Scientist: Methionine aminopeptidase has a pocket where acidic groups and histidines sit beside hydrophobic side chains. How does a 70-residue minibinder satisfy both kinds of chemistry?

The target sequence: MADEAKRPCAGGDCSNEAGTLQCPTCLKLGMKDSFFCSQECFGRNWVGYFNPYPNFPYTGPLRPVYPLSAKRTVPKTIPHPDYAADGIPKTSRSLLRPNKVELLDAKAQEGMRTVCRLAREVLDIAAAALRPGITTDEIDEIVHKACIERDSYPSPLNYNHFPKSVCTSVNEVICHGIPDKRVLLDGDIVNLDVTLYHKGYHGDLNETYYVGDRARADPDSVRVVETARECLDAAIQLVKPGALYRDFGNVIEKHAKSRGCSVIRTYVGHGINSVFHAPPNIPHYAKNKAVGECKPGMTFTIEPMVALGKYRDVTWPDNWTSTTIDGKRTAQFEHTLLVTETGVEILTARTANSPGGPIPMPETNGSA

The starting binder: MAFLLFTKKELKEKVEEAFEKGGEESVKKFIEDNDITEAFIESLIIWAKNNYGLSEELLQYLKEYVRRNQ

In silico complex, binder last:
């Protein structure tokens, strides 16, 4: 039996505390948390929302809230990537067969610096709007408009038919969450994963944020979020010419395990440049079989996904939303990196305008 | 956005196509040519269980592939 009167009313714009009134249609659709303060509020607010996959064996409490908003469009004056029209990333698929890593010349490196700076701006704008009561669809609109204002195409849009402009991954969602009508709650954590396409180059980053004070006060949420950030920072310390791709996962998983967390294996970091997902694969787990080493001029991501529980995942019938198999929370952080002649440049680094401001680089074990 | 060359549905279709074309050796070649990790194949196996199954023969091969590459 649910605790009496401890949850917010599911009605939009309603600030009342929910009673025990639950939507029968929502239960059939697998939406178990739709409680309303009154029959009148239920009748005014519920019509039209549904879970399109009500019989899926969800691993945690999160459910999709459809219909998705209308497809957002990008002005034709903004350059579009090769997949924009038909959903098929043609160049990415051709590059994997010979799995060749591109080394960027100075002009291309400057293009990457530009798009990554703009991507950081877009992420920070979206993060500043996070609060209990906003939907992930509203976050998507903010990201979409911010990309357009920067003469940029939101890279996720229509990539392998992804239906929105940003990935919004809430709580047990590892990655690739689809913006929908779900209202963010006090106590949620959410990852925003932003990629821009600007003048022929992609720039990619993500961060996990706390939604409201209950999230910041939840020790498990703080542990997984801090661990993911620390894992990324530790891996970045290794990046320089000659660094082996396989070694990043060793440092990441060692740290994650030291904090009682596991590392997702299914999804990996990747090369990124004029192609959204290019060689090489960058696994985040220990004892991986990645082959190759960092060379000056390459650009790639490191983006560990860290879980409180098990590292295995399931994917929803939407073909995108990937959740932990045990429904426990997970967090991710990502940078786009450039290998320089002597080390690394973090192209998506936080600025003074980033929520929480610039975060100092942790001291490296190598510098000690 | 974490690496995603194929969605799970699309990967299922490609692996099935390869298996019909040339059995286990064609599936192995497809996986290697596209740099698909054993971890992603394990995730495909889990996905297929919850959505649309793979043939029992192909499923058994993919499970063995994951085991050999752990």
């Amino acid at each position: 039996m649910a605790d009496e009167a401890k949850r917010p009313c599911a009605g939009g714009d309603c600030s009342n505390e929910a009673g025990t009134l639950q939507c029968p249609t929502c239960l059939k659709l697998g939406m178990k948390d739709s409680f309303f303060c009154s029959q009148e509020c239920f009748g005014r607010n519920w019509v039209g929302y549904f879970n399109p996959y009500p019989n899926f064996p969800y691993t945690g409490p999160l459910r999709p809230v459809y219909p998705l908003s209308a497809k957002r469009t990008v002005p034709k004056t903004i350059p579009h990537p090769d997949y924009a029209a038909d959903g098929i990333p043609k160049t990415s698929r051709s590059l994997l067969r010979p799995n060749k890593v591109e080394l960027l010349d100075a002009k291309a490196q400057e293009g990457m610096r530009t798009v990554c700076r703009l991507a950081r701006e877009v992420l920070d704008i979206a993060a500043a709007a996070l609060r209990p009561g906003i939907t992930t669809d509203e976050i998507d609109e903010i990201v979409h408009k911010a990309c357009i204002e920067r003469d940029s195409y939101p890279s996720p849009l229509n990539y392998n038919h992804f239906p929105k402009s940003v990935c919004t991954s809430v709580n047990e969602v590892i990655c690739h969450g689809i913006p929908d009508k779900r209202v963010l709650l006090d106590g949620d954590i959410v990852n925003l994963d932003v990629t821009l396409y600007h003048k022929g180059y992609h720039g990619d980053l993500n961060e996990t944020y706390y939604v409201g004070d209950r999230a910041r006060a939840d020790p498990d949420s703080v542990r997984v979020v801090e661990t993911a950030r620390e894992c990324l920072d530790a891996a970045i310390q290794l990046v320089k010419p000659g660094a082996l791709y396989r070694d990043f996962g060793n440092v990441i998983e060692k740290h994650a395990k030291s904090r009682g967390c596991s590392v997702i294996r299914t999804y990996v970091g990747h090369g990124i440049n004029s192609v959204f997902h290019a060689p090489p694969n960058i696994p985040h787990y220990a004892k991986n079989k990645a082959v190759g080493e960092c060379k000056p001029g390459m650009t790639f991501t490191i983006e560990p996904m860290v879980a409180l529980g098990k590292y295995r995942d399931v994917t929803w019938p939407d073909n995108w939303t990937s959740t932990t198999i045990d429904g426990k929370r997970t967090a991710q952080f990502e940078h786009t990196l450039l290998v320089t002649e002597t080390g690394v440049e973090i192209l998506t680094a936080r600025t003074a305008n980033s929520p929480g401001g610039p975060i100092p680089m942790p001291e490296t074990n190598g510098s000690a | 956005m974490a690496f995603l060359l194929f969605t799970k549905k699309e990967l299922k279709e490609k692996v099935e196509e390869a298996f019909e074309k040339g059995g286990e050796e064609s599936v192995k070649k497809f996986i290697e040519d596209n740099d698909i990790t054993e971890a992603f194949i394990e995730s495909l196996i889990i996905w297929a269980k919850n959505n649309y199954g793979l043939s029992e023969e192909l499923l058994q091969y993919l499970k063995e592939y994951v085991r050999r590459n752990q």

Colleague: Every structure and binding effect here comes from evaluating modelled interfaces, not from measurement. The binder's N-terminal loop enters the pocket, where its Met1 lies against target Tyr159, His176 and Phe276 and makes backbone hydrogen bonds to target Asp193 and Asp204. The binder's third helix covers the neighboring surface.

Scientist: With that as the template, what does Trp47Phe do in the third helix?

Colleague: It is predicted to stabilize the complex, and this variant becomes the template. Either ring rests on target Thr315, so local contacts don't explain the gain. Binder Thr7 and Lys9 acquire hydrogen bonds to target Asn319, suggesting that the smaller ring lets the binder settle differently.

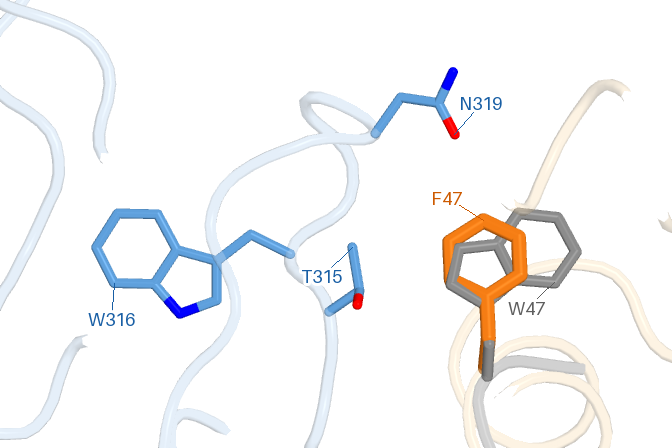
Trp47Phe, with the old side chain gray, the new one orange, and target Thr315, Trp316 and Asn319 blue. Throughout, dashed lines are the polar contacts of just the one model drawn; the description keeps to bonds found in a majority of the models.

Scientist: And Lys8Gln and Lys9Ser in the first helix, with Ser43Lys in the third?

Colleague: Predicted binding is greatly reduced. Binder position 8 gives up its salt bridge to target Asp313 and hydrogen bonds to target Tyr267 and Thr315. The new Lys43 takes over those partners, and Ser9 still bonds to target Asn319. However, binder Leu4 loses its backbone hydrogen bonds to target Tyr159 and Asn160, which may matter more.

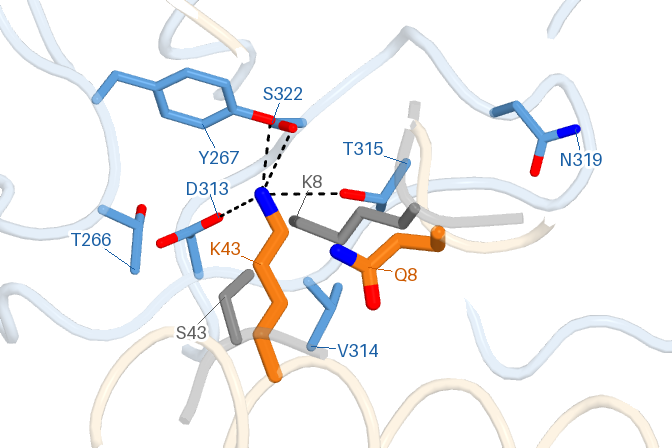
Ser43Lys and Lys8Gln beside target Tyr267, Asp313 and Thr315.

Scientist: What about Met1His, Leu5Glu and Thr7Ser in the N-terminal loop?

Colleague: The calculation strongly disfavors them and finds no reliable placement for the binder. In the template, Met1 occupies the pocket, Leu5 touches target Leu96, and Thr7 meets target Trp320. More polar replacements plausibly undermine that packing, though their effects can't be separated.

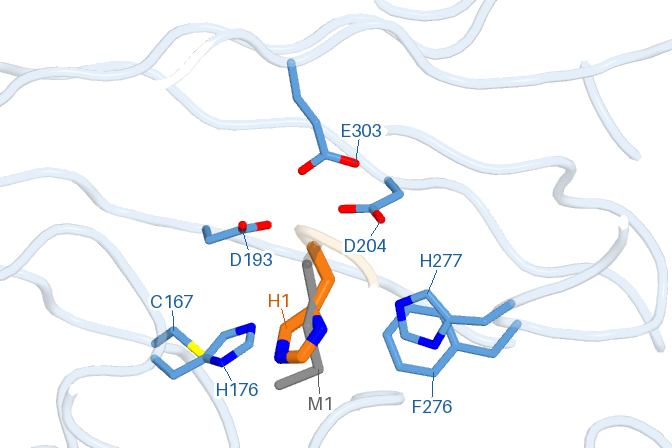
Met1His among target His176, Asp193, Asp204 and Phe276.

Scientist: How do Ala2Ser, Phe6Gln and Asn50Val fare?

Colleague: They are predicted to destabilize the complex severely. Binder Ser2 adds hydrogen bonds to target Glu303 and Gln332, and Val50 reaches target Pro57. But Gln6 abandons the phenylalanine's contact with target Arg93, and binder Leu4 and Leu5 lose backbone hydrogen bonds. The additions apparently cannot pay for a loosened loop.

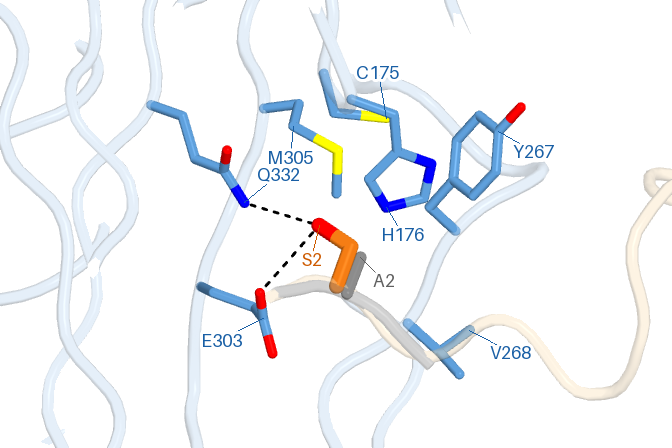
Ala2Ser near target Tyr267, Glu303 and Gln332.

Scientist: What happens with Asp33Glu, in the second helix?

Colleague: Predicted binding is essentially unchanged, so the template stays. The longer acid still touches target Arg97 but loses the salt bridge, which suggests that this ion pair contributes little.

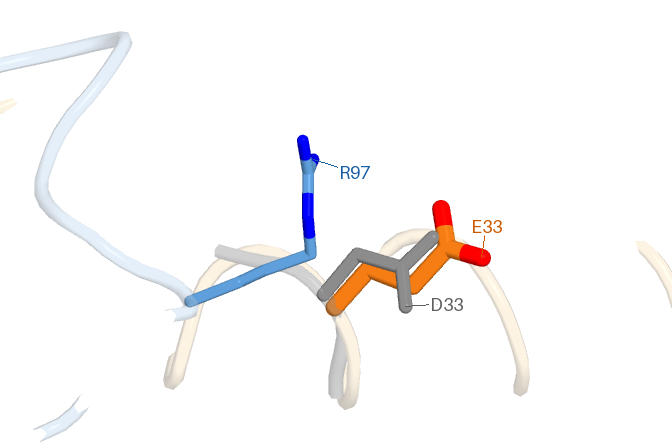
Asp33Glu beside target Arg97.

Scientist: And Phe6Asp?

Colleague: That is predicted to be highly damaging. The template's ring lies against target Arg93. An acid might seem a natural partner for arginine, yet no dependable bound arrangement emerges. The broad packing surface of the ring probably matters more than an opposite charge.

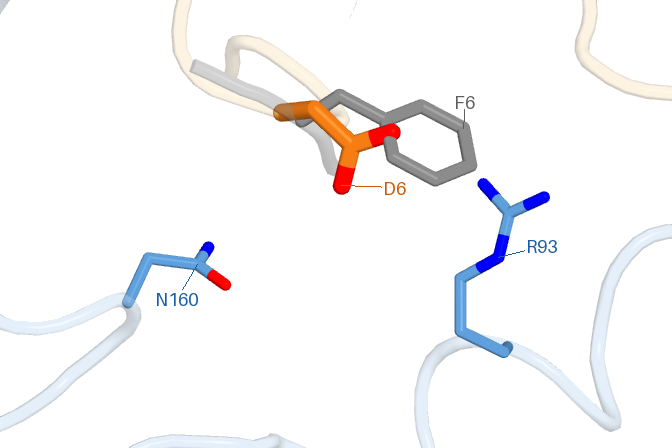
Phe6Asp with target Arg93 and Asn160.

Scientist: What comes of Met1Asn, Phe3Ser and Leu5Phe?

Colleague: Predicted binding is reduced. Binder Asn1 hydrogen-bonds to target Asp193, Thr195 and Asp204 but sheds most of methionine's aromatic neighbors. Ser3 keeps its backbone bond to target Val268 while packing less, and Phe5 reaches target His277. The extra polar bonds seem a poor exchange for the lost hydrophobic contact.

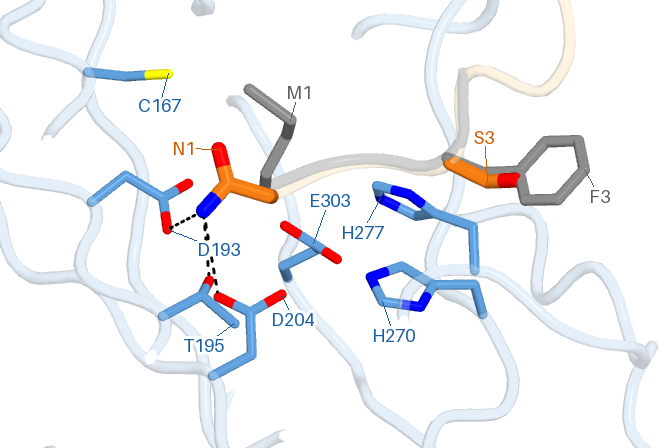
Met1Asn and Phe3Ser with target Asp193, Thr195, Asp204 and His270.

Scientist: How about Met1Gln and Lys9Ser, with Thr37His in the loop before the third helix?

Colleague: This variant is strongly disfavored by the calculation. Binder Gln1 retains the backbone bonds but loses target Tyr159, Phe162 and Trp320. Ser9 only grazes target Asn319, and binder Leu4 again loses its backbone bonds. His37 finds target Arg265 and Tyr285, apparently without making up the difference.

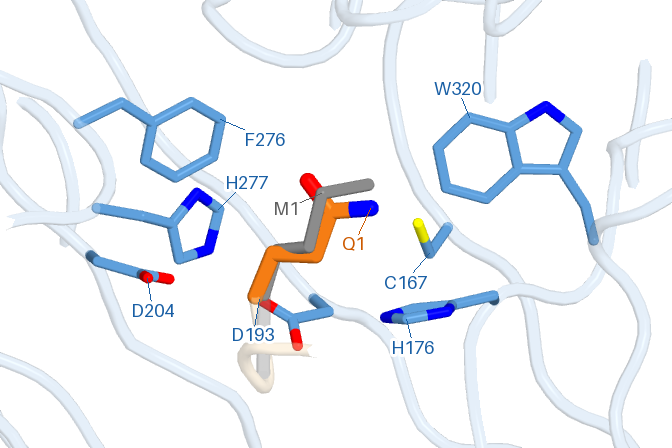
Met1Gln among target Cys167, His176, Phe276 and Trp320.

Scientist: What does Asn51Val do in the third helix?

Colleague: It is predicted to be tolerated, with no gain, and isn't kept. The asparagine only brushes target Phe56 and residues Thr315 to Pro317, and valine makes no lasting contact, so there seems little to lose.

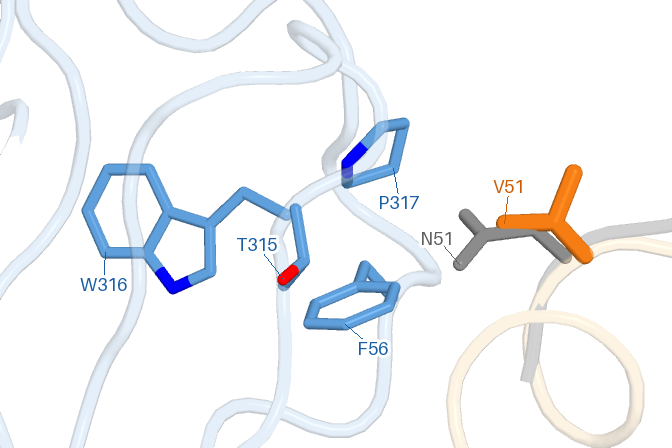
Asn51Val near target Phe56, Trp316 and Pro317.

Scientist: And Lys8Pro, Ile46Arg and Asn50His?

Colleague: Together they are predicted to be advantageous, and all three join Phe47 in the template. Binder Pro8 trades lysine's polar bonds for packing against target Thr315 and Asn319; proline often suits a helix's beginning. Where Ile46 hardly reached the target, Arg46 forms a salt bridge with target Asp313 and bonds to its backbone, despite target Arg312 nearby. His50 extends the contact with target Phe56 to Pro57. Any of these could contribute.

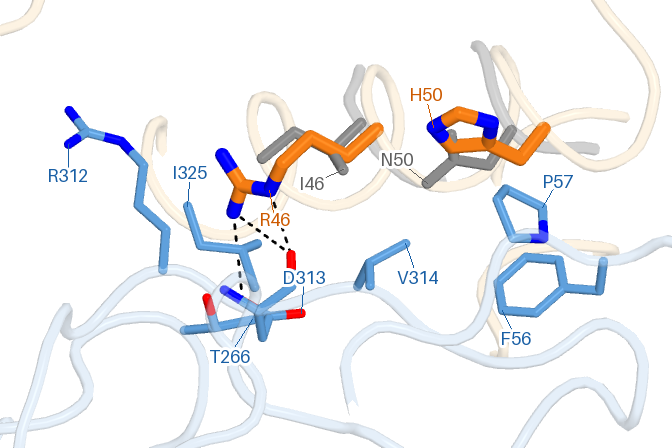
Ile46Arg and Asn50His with target Phe56, Pro57, Arg312 and Asp313.

Scientist: What is the effect of Phe6Arg on that template?

Colleague: It is predicted to destabilize the complex. The new arginine still lies against target Arg93, but brings like charges together, and binder Leu5 loses its backbone bond to that residue. Repulsion may contribute, although aspartate's result points to loss of the ring as the shared problem.

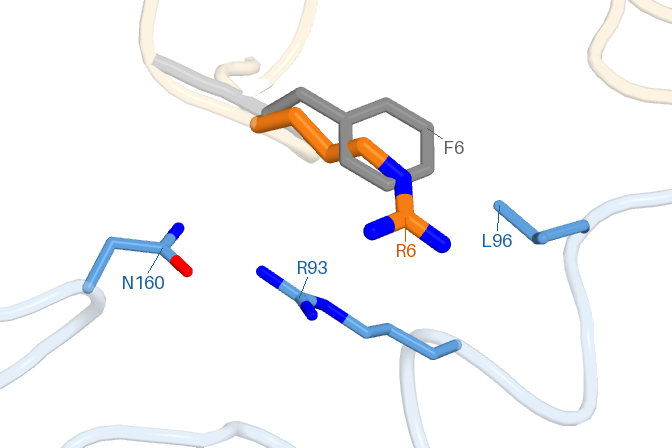
Phe6Arg beside target Arg93, Leu96 and Asn160.

Scientist: How do Ala2Pro, Phe3Tyr and Asp33Glu compare?

Colleague: Predicted binding is about the same, and the template stands. Binder Pro2 adds packing against target Cys175 and Met305 but loses alanine's backbone bonds. Tyr3 preserves most of phenylalanine's contacts, while Glu33 leaves target Arg97. Gains and losses may cancel.

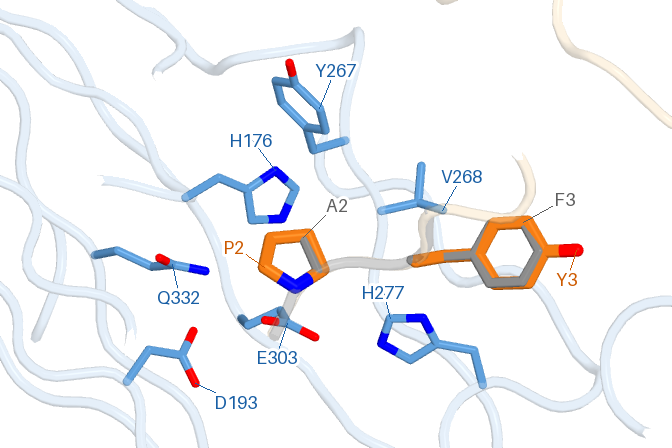
Ala2Pro and Phe3Tyr with target Tyr267, Val268, His277 and Glu303.

Scientist: What about Phe3Ser, Thr7Val and Asp33Tyr?

Colleague: Predicted binding falls sharply, and the binder cannot be placed with confidence. The mutations remove the ring lying against target His270 and His277, a hydroxyl able to bond to target Asn319, and the charge paired with target Arg97. Both variants containing Ser3 fare poorly, but neither isolates it.

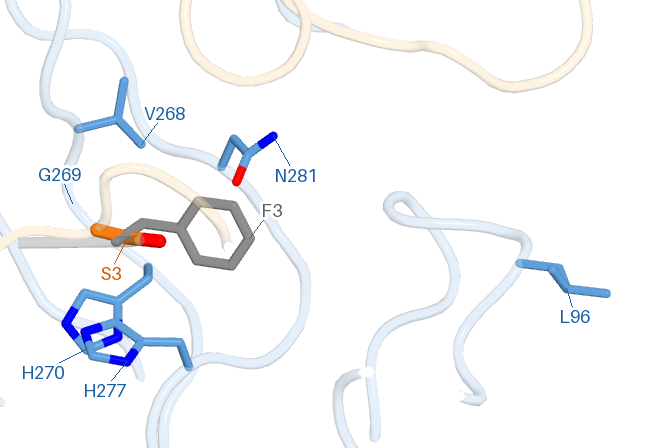
Phe3Ser near target Leu96, Val268, His270 and His277.

Scientist: And Ala2Pro alone?

Colleague: The calculation neither favors nor disfavors it, so alanine stays. Proline keeps the contact with target Tyr267 and adds target Cys175 and Met305, while binder Phe3 loses target Leu96. There appears to be room for proline, but no net reward.

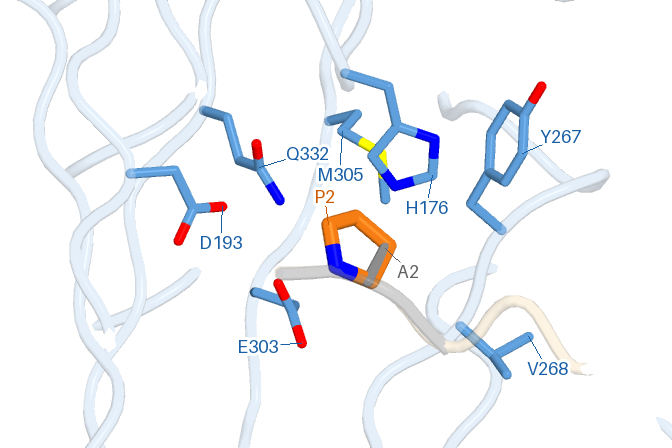
Ala2Pro among target Tyr267, Glu303 and Met305.

Scientist: Which design comes out best overall?

Colleague: The one carrying Lys8Pro, Ile46Arg, Trp47Phe and Asn50His. Its predicted binding is greatly improved over the start, and its interface is modelled with confidence.

Its sequence: MAFLLFTPKELKEKVEEAFEKGGEESVKKFIEDNDITEAFIESLIRFAKHNYGLSEELLQYLKEYVRRNQ

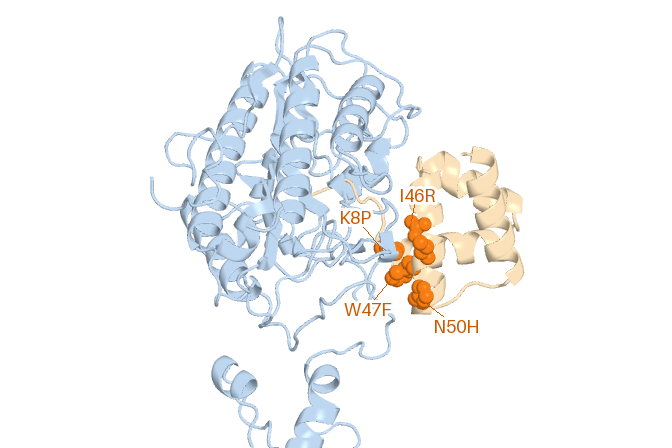
The final complex, with the target pale blue, the binder pale orange, and side chains that differ from the start as orange spheres.

Scientist: So what does this target want from a binder?

Colleague: The predictions favor a hydrophobic N-terminal loop with its backbone hydrogen bonds intact. That means methionine at position 1, alanine or proline at 2, an aromatic ring at 3, and phenylalanine at 6 against target Arg93, with binder Leu4, Leu5 and Thr7 holding their contacts. In the helices, they favor phenylalanine over tryptophan at 47, and the combination of Pro8, Arg46 and His50. Binder positions 33 and 51 show some latitude.

They argue against either charge at position 6. Less directly, since those mutations come in groups, they also discourage polar replacements for Met1, serine at 3, and new contacts gained at the expense of the loop's backbone bonds.